Side-chain changes in an antibody Fv against SdhE

The target was FAD assembly factor SdhE from Coxiella burnetii: MNEPLASKKIRWKCRRGMLELDILLERFYEEKFRSLTKNEKEIFNQLLDQPDPLLYDWLLGHVTPESSEFKKIIRKIQQLSS

The starting Fv, numbered sequentially along each chain, was: VH: QVQLQESGPGLVKPSETLSLTCTVSGFSTRNDLDHWVRQAPGKGLEWLGVITLGEPIRYNTPFTSRLTISVDTSKNQFSLKLSSVTAADTAVYYCARLRIMGNMHWGQGTLVTVSS VL: EIVLTQSPDFQSVTPKEKVTITCRASQSVTYPLHWYQQKPDQSPKLLIKHASQLISGIPSRFSGSGSGTDFTLTINSLEAEDAATYYCQQSMKTPYTFGQGTKLEIK

Structure prediction before any mutation:
Amino acid sequence: MNEPLASKKIRWKCRRGMLELDILLERFYEEKFRSLTKNEKEIFNQLLDQPDPLLYDWLLGHVTPESSEFKKIIRKIQQLSS
Amino acid sequence: QVQLQESGPGLVKPSETLSLTCTVSGFSTRNDLDHWVRQAPGKGLEWLGVITLGEPIRYNTPFTSRLTISVDTSKNQFSLKLSSVTAADTAVYYCARLRIMGNMHWGQGTLVTVSS
Amino acid sequence: EIVLTQSPDFQSVTPKEKVTITCRASQSVTYPLHWYQQKPDQSPKLLIKHASQLISGIPSRFSGSGSGTDFTLTINSLEAEDAATYYCQQSMKTPYTFGQGTKLEIK
Repeated sequence: MNEPLASKKIRWKCRRGMLELDILLERFYEEKFRSLTKNEKEIFNQLLDQPDPLLYDWLLGHVTPESSEFKKIIRKIQQLSS
Repeated sequence: QVQLQESGPGLVKPSETLSLTCTVSGFSTRNDLDHWVRQAPGKGLEWLGVITLGEPIRYNTPFTSRLTISVDTSKNQFSLKLSSVTAADTAVYYCARLRIMGNMHWGQGTLVTVSS
Repeated sequence: EIVLTQSPDFQSVTPKEKVTITCRASQSVTYPLHWYQQKPDQSPKLLIKHASQLISGIPSRFSGSGSGTDFTLTINSLEAEDAATYYCQQSMKTPYTFGQGTKLEIK
């Protein structure tokens, strides 16, 4: 099944060059991205625009973002890997 | 919890290949980072390589020509081969598993001596 | 490659005192900097991951701080059982690297 070009761009944004972060993000994309709502897909895309230090803190560093939308998507990513 | 056990010969002759296997009490998943680390007597820790499913195996730079790491998921094992050994390769060799979002577990280590 | 330089190499310490060990990275590591304790003839034991996250079961007298290039392990009230060698390790970028180690002994 062909993915839209916009979805392939999001897939490439998951690769950060940090092995732990790459695994979390790429796995979530491969297993869950298609089942996300349109809004959730956009929130995930926005999350991937964040600097690596923040993304690392939120996903692996036990820091909670202030955005409730980011908090929800981060929880989904963490749950898949737990 | 997860247990790891290194196995292999404790004595290897110079110029031969050092071969070790790590047996893990659990499945490898895409969330597992499996490591080989060594420590020469009286020296610090030296990282050798990391394996995770779905990623290329990564090696420490000085070892890229001599070191091969492999995985047998059906046996829950990962292995290390280091070719052309010298006395400088005498060390305690550890395997370890880090589960992302989880804990890190180490094997007990095995001493490999390179001697004639 | 990211080089980690620990300071000091060795420290002889009186029980109950505060101990500080530093780790300086040759380039930014942000938060994937970890601290290990190793006693003679034992495997390393992870104390702190991601600069400041204390591992379950590790005493609260251990703490970590820092980001970027400068990181610190602190033992707030040293106990005799804390005599060991301590290593920092980065997992920001392969090849992963360890610091050279800091040996703590009891006076």

All structures and binding outcomes here were computed predictions, not measurements.

Design 1. Heavy-chain R30Y + light-chain Y31W replaced an arginine salt-bridged to target E30 and a tyrosine lying against target Y56 and D57. The pair was predicted to be affinity-neutral and was set aside. The new tyrosine met target R27 and the tryptophan hydrogen-bonded to target D57, perhaps offsetting the lost bridge.

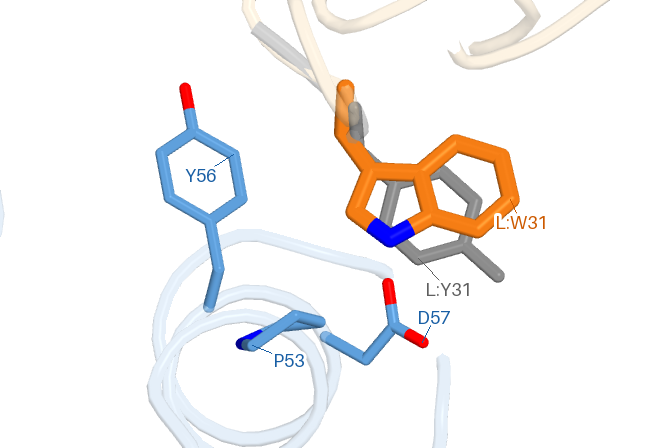
Light-chain Y31W near target P53, Y56 and D57, with the old side chain gray, the new one orange and target residues blue. In every panel, a dashed line is a polar contact in that particular model; some don't hold up in repeat predictions, and the text doesn't count them.

Design 2. Heavy-chain M101G removed a side chain touching target L60 and Q78. The variant showed a computed gain in affinity and became the working design. Glycine only grazed L60, while heavy-chain R30 gained contact with target R27, so shedding bulk may have let the Fv settle better.

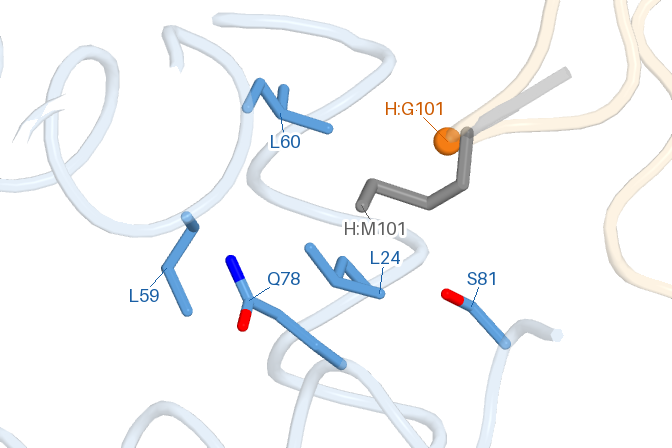
Heavy-chain M101G near target L24, L59, L60, Q78 and S81.

Design 3. Heavy-chain G101P + light-chain Q53L changed that glycine and a glutamine hydrogen-bonded to target G61 and H62. The combination was predicted to be neutral for binding and was dropped. Proline reached target S81 and leucine rested on target H62, possibly compensating for the lost bonds.

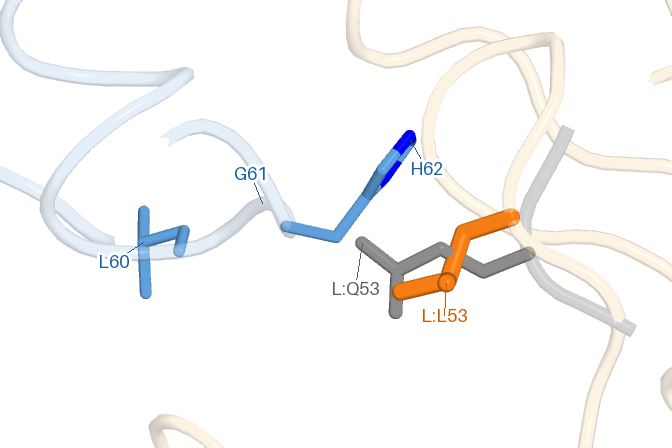
Light-chain Q53L near target L60, G61 and H62.

Design 4. Heavy-chain N31E + light-chain Q53W replaced an asparagine contacting target R27 and S81, and the same glutamine. This yielded a looser predicted binder. Glutamate formed a salt bridge with target R27 and tryptophan covered target L60 to H62, but heavy-chain R30 lost its backbone bond to R27. Neither change could be blamed alone.

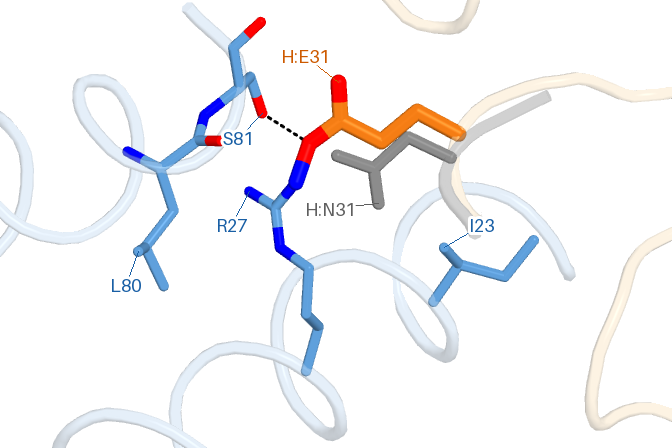
Heavy-chain N31E near target I23, R27, L80 and S81.

Design 5. Heavy-chain I100Y altered a CDR-H3 residue nestled against target E20, I23 and L24. In the prediction, this form performed far worse than the working design. The complex could not be placed reliably; a large, rigid ring may not have fitted against this helix.

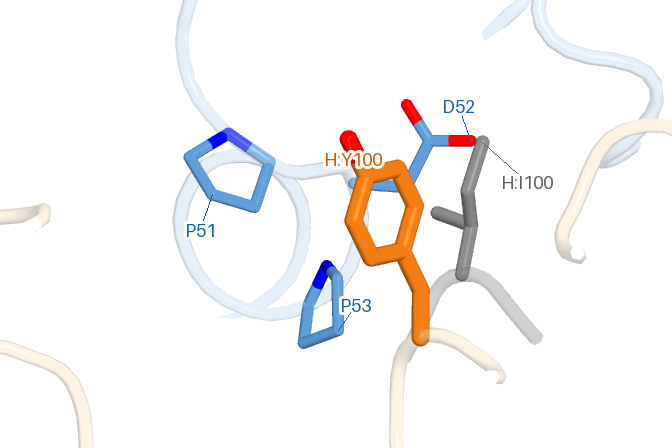
Heavy-chain I100Y, with the old binder laid onto the new pose, near target P51, D52 and P53.

Design 6. Heavy-chain R30Q replaced the arginine, which by now touched target R27 and paired with target E30 and E31. Modelled binding trailed that of the working design. Glutamine still touched R27 but formed neither salt bridge. Charge was probably only part of the reason, since tyrosine had been tolerated in design 1.

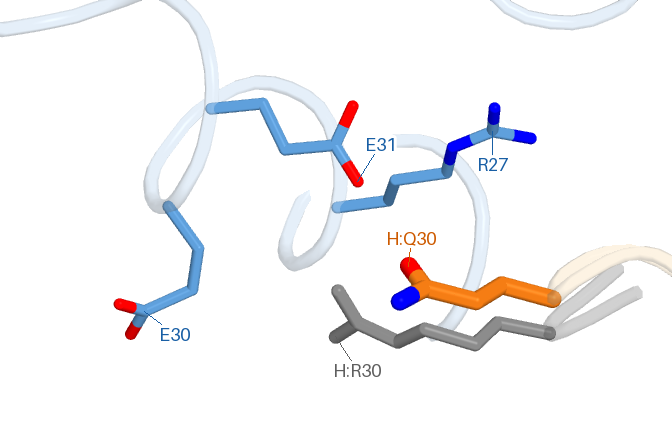
Heavy-chain R30Q near target R27, E30 and E31.

Design 7. Heavy-chain T52Y + light-chain Q53N changed a threonine against target I23 and the glutamine bonded to target G61 and H62. The computed result was affinity-neutral, and neither was kept. Tyrosine added a hydrogen bond to target R27, while the shorter asparagine scarcely reached its partners, so the effects may have cancelled.

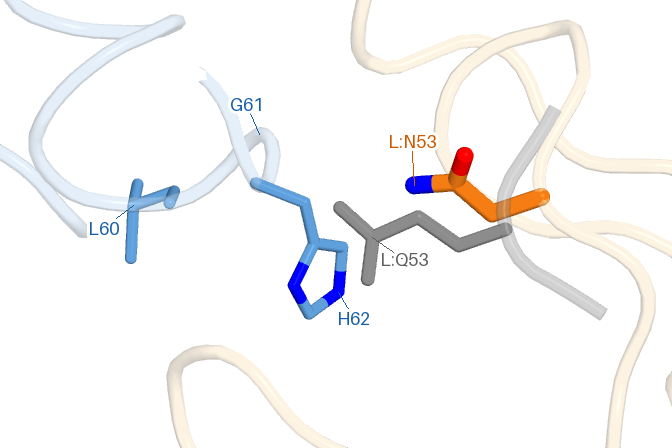
Light-chain Q53N near target L60, G61 and H62.

Design 8. Heavy-chain G54E + light-chain T94L altered two residues with no consistent target contact. The variant gained predicted affinity, and both changes entered the working design. Glutamate formed a salt bridge with target R27, despite lying near target E31, and leucine made hydrophobic contact with target L19. Either could have supplied the benefit.

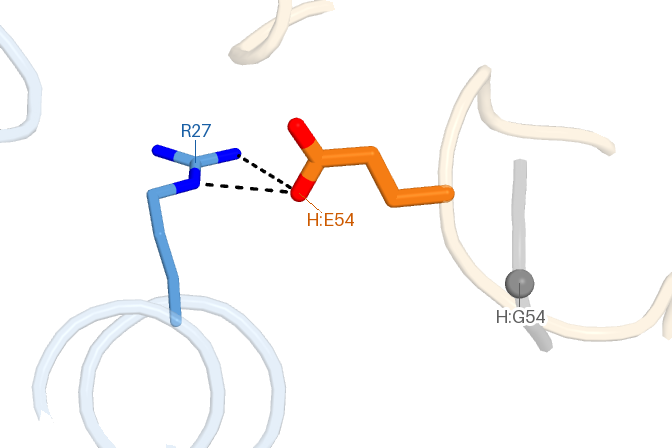
Heavy-chain G54E near target R27.

Design 9. Light-chain T30S trimmed a residue touching target P53. It was predicted to be neutral for binding, so threonine stayed. Serine also touched P53, suggesting that the methyl group was dispensable.

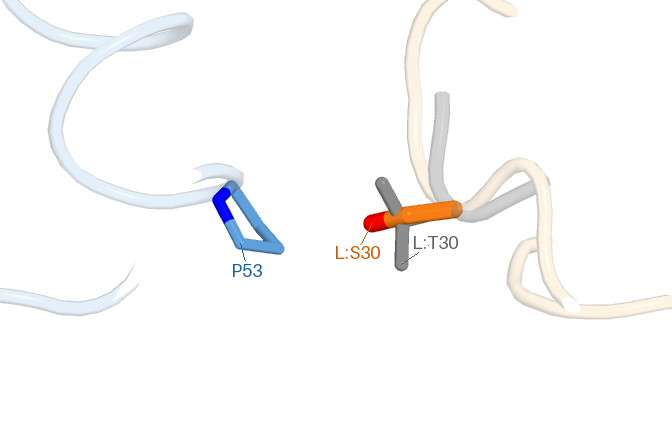
Light-chain T30S near target P53.

Design 10. Heavy-chain I100M replaced the isoleucine against target E20, I23 and L24. It yielded a binder modelled as equivalent to the working design and was not adopted. Methionine kept those contacts and reached target L60; its flexible chain presumably fitted where tyrosine could not.

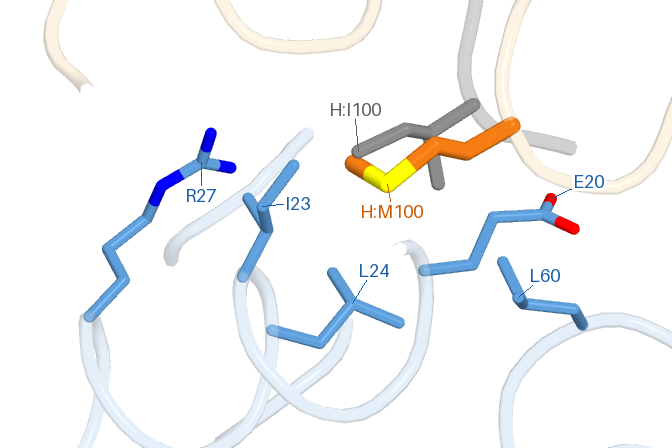
Heavy-chain I100M near target E20, I23, L24, R27 and L60.

Design 11. Heavy-chain N31Y replaced the asparagine hydrogen-bonded to target R27 and the S81 backbone. This form was predicted to perform on a par with the working design, which stood. The ring lay against target L24, R27, L80 and S81, apparently an even trade of polar bonds for packing.

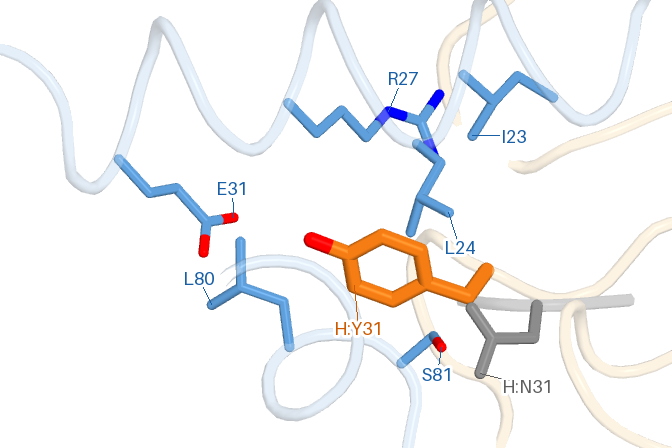
Heavy-chain N31Y near target I23, L24, R27, E31, L80 and S81.

Design 12. Heavy-chain E54D shortened the acid paired with target R27. Computed binding resembled that of the working design, and glutamate stayed. Aspartate made no lasting contact, suggesting that the salt bridge was worth little, perhaps because nearby target E31 repelled the glutamate.

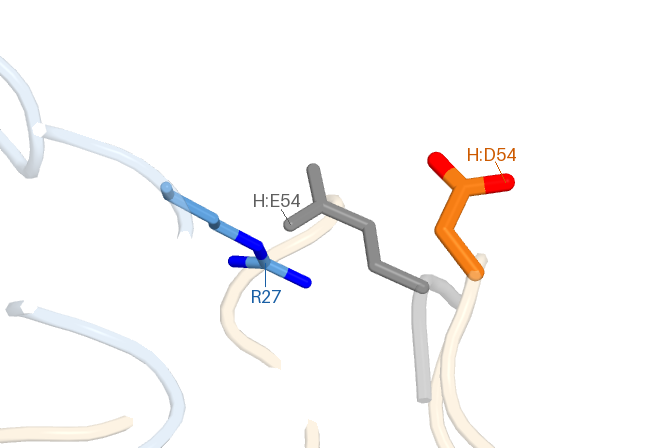
Heavy-chain E54D near target R27.

Design 13. Heavy-chain T52M+E54Y changed a threonine now only brushing target I23 and the glutamate paired with target R27. The prediction marked the pair as affinity-reducing. Methionine contacted I23, tyrosine found no stable partner, and the Fv shifted, with heavy-chain V50 leaving target L19. That rearrangement may have mattered more than the missing bridge.

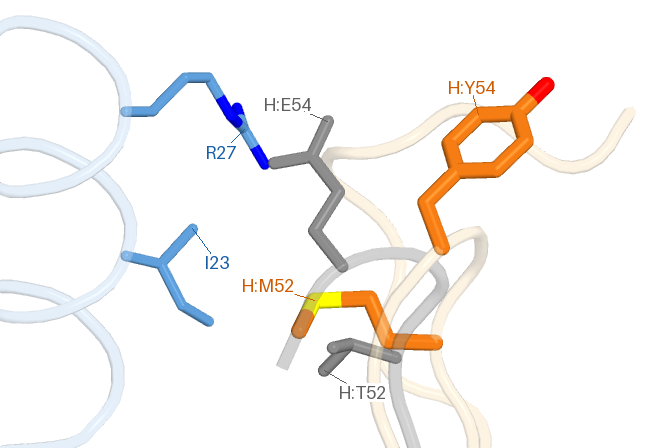
Heavy-chain T52M+E54Y near target I23 and R27.

Design 14. Light-chain T30S+P32F altered CDR-L1 residues touching target P53 and M18, respectively. The variant showed a large predicted gain in affinity and became the working design. Serine kept its contact, while phenylalanine spanned target M18, P53 and Y56. Because T30S alone had been neutral, the likely cause was the aromatic ring filling this hydrophobic patch.

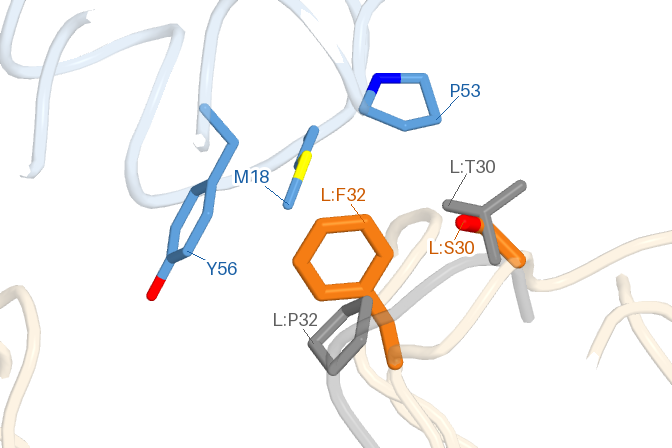
Light-chain T30S+P32F near target M18, P53 and Y56.

Design 15. Heavy-chain R30Y+E54Q replaced residues salt-bridged to target E31 and R27, respectively. Together they were predicted to be neutral for binding and were not retained. Tyrosine preserved the backbone bond to R27, and glutamine hydrogen-bonded to target R27 and the I23 backbone, plausibly standing in for the charged contacts.

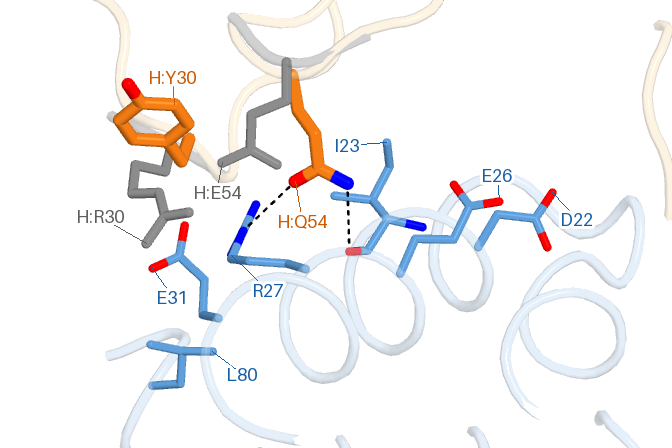
Heavy-chain R30Y+E54Q near target D22, I23, E26, R27, E31 and L80.

Design 16. Light-chain Y31D+L94V changed a tyrosine hydrogen-bonded to target D57 and a leucine contacting target G17 and L19. This yielded an equivalent predicted binder, leaving the working design unchanged. Valine kept the backbone bond to G17 and the contact with L19. Aspartate engaged nothing consistently, so the D57 bond appeared expendable.

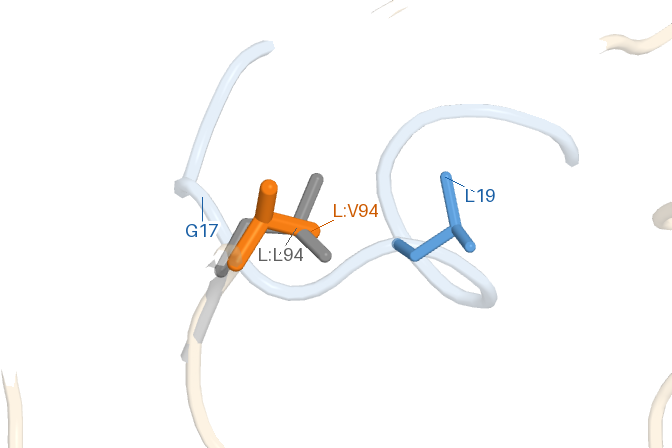
Light-chain L94V near target G17 and L19.

Design 17. Light-chain Y96W enlarged a residue that skimmed target L19. In the model, this form performed level with the working design and was passed over. Tryptophan met L19 more fully, but heavy-chain R58 lost a salt bridge to target E26, possibly erasing any advantage.

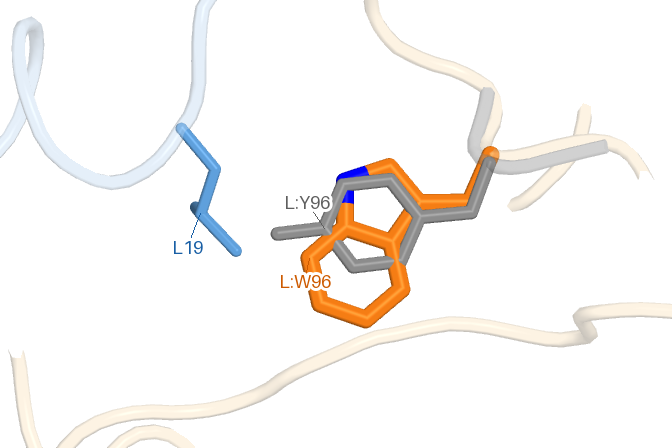
Light-chain Y96W near target L19.

Design 18. Light-chain K93Q+L94I replaced a lysine that contacted target R16 and G17 and paired with D52, along with the leucine on target G17 and L19. Expected binding resembled that of the working design, so neither was kept. Glutamine retained only a faint touch on G17, while isoleucine preserved the leucine's contacts. The lysine's bonds therefore seemed inessential.

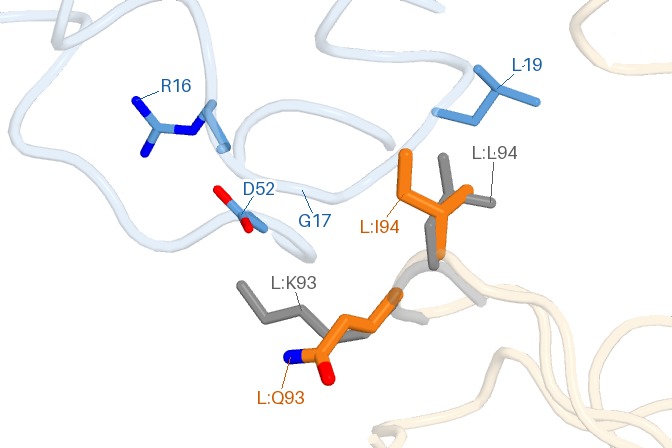
Light-chain K93Q+L94I near target R16, G17, L19 and D52.

Design 19. Heavy-chain P56T changed a CDR-H2 proline with no persistent target contact. It was predicted to be slightly affinity-enhancing and was kept. Threonine rested against target I23, probably adding a little coverage of the helix's hydrophobic face.

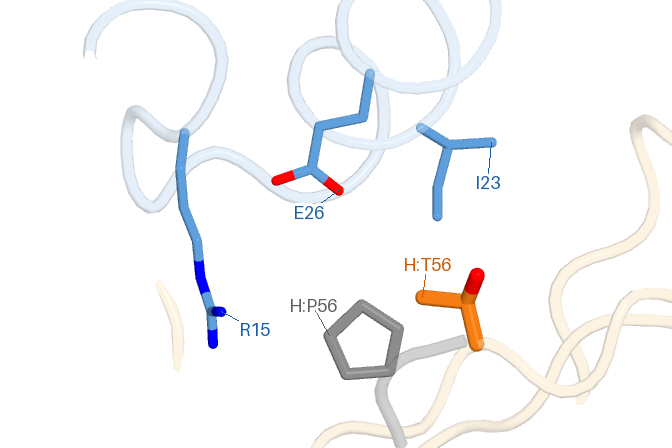
Heavy-chain P56T near target R15, I23 and E26.

The best design carried heavy-chain G54E+P56T+M101G and light-chain T30S+P32F+T94L, and was predicted to bind far better than the start: VH: QVQLQESGPGLVKPSETLSLTCTVSGFSTRNDLDHWVRQAPGKGLEWLGVITLEETIRYNTPFTSRLTISVDTSKNQFSLKLSSVTAADTAVYYCARLRIGGNMHWGQGTLVTVSS VL: EIVLTQSPDFQSVTPKEKVTITCRASQSVSYFLHWYQQKPDQSPKLLIKHASQLISGIPSRFSGSGSGTDFTLTINSLEAEDAATYYCQQSMKLPYTFGQGTKLEIK

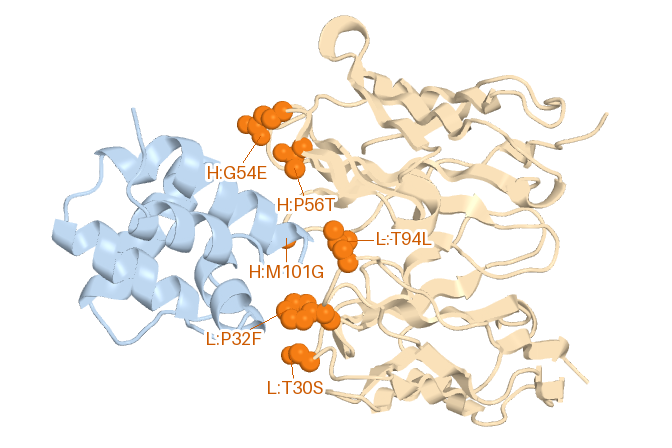
The final complex, with the target pale blue, the binder pale orange and side chains that differ from the start as orange spheres.

The predictions favored a binder that covered SdhE's hydrophobic patches with side chains of suitable size. The clearest preference was for an aromatic ring at light-chain 32, against target M18, P53 and Y56. Aliphatic residues suited light-chain 94, on target L19, and isoleucine or methionine suited heavy-chain 100, on target E20, I23 and L24. A compact residue was preferred at heavy-chain 101, and threonine at heavy-chain 56 helped slightly.

Polar contacts around target R27, D52, D57 and H62 were more negotiable, and an extra salt bridge or hydrogen bond did not reliably improve predicted binding. The models argued against tyrosine at heavy-chain 100, methionine at heavy-chain 101 and glutamine in place of heavy-chain R30. They also disfavored heavy-chain T52M+E54Y and heavy-chain N31E + light-chain Q53W, though these were judged only as pairs.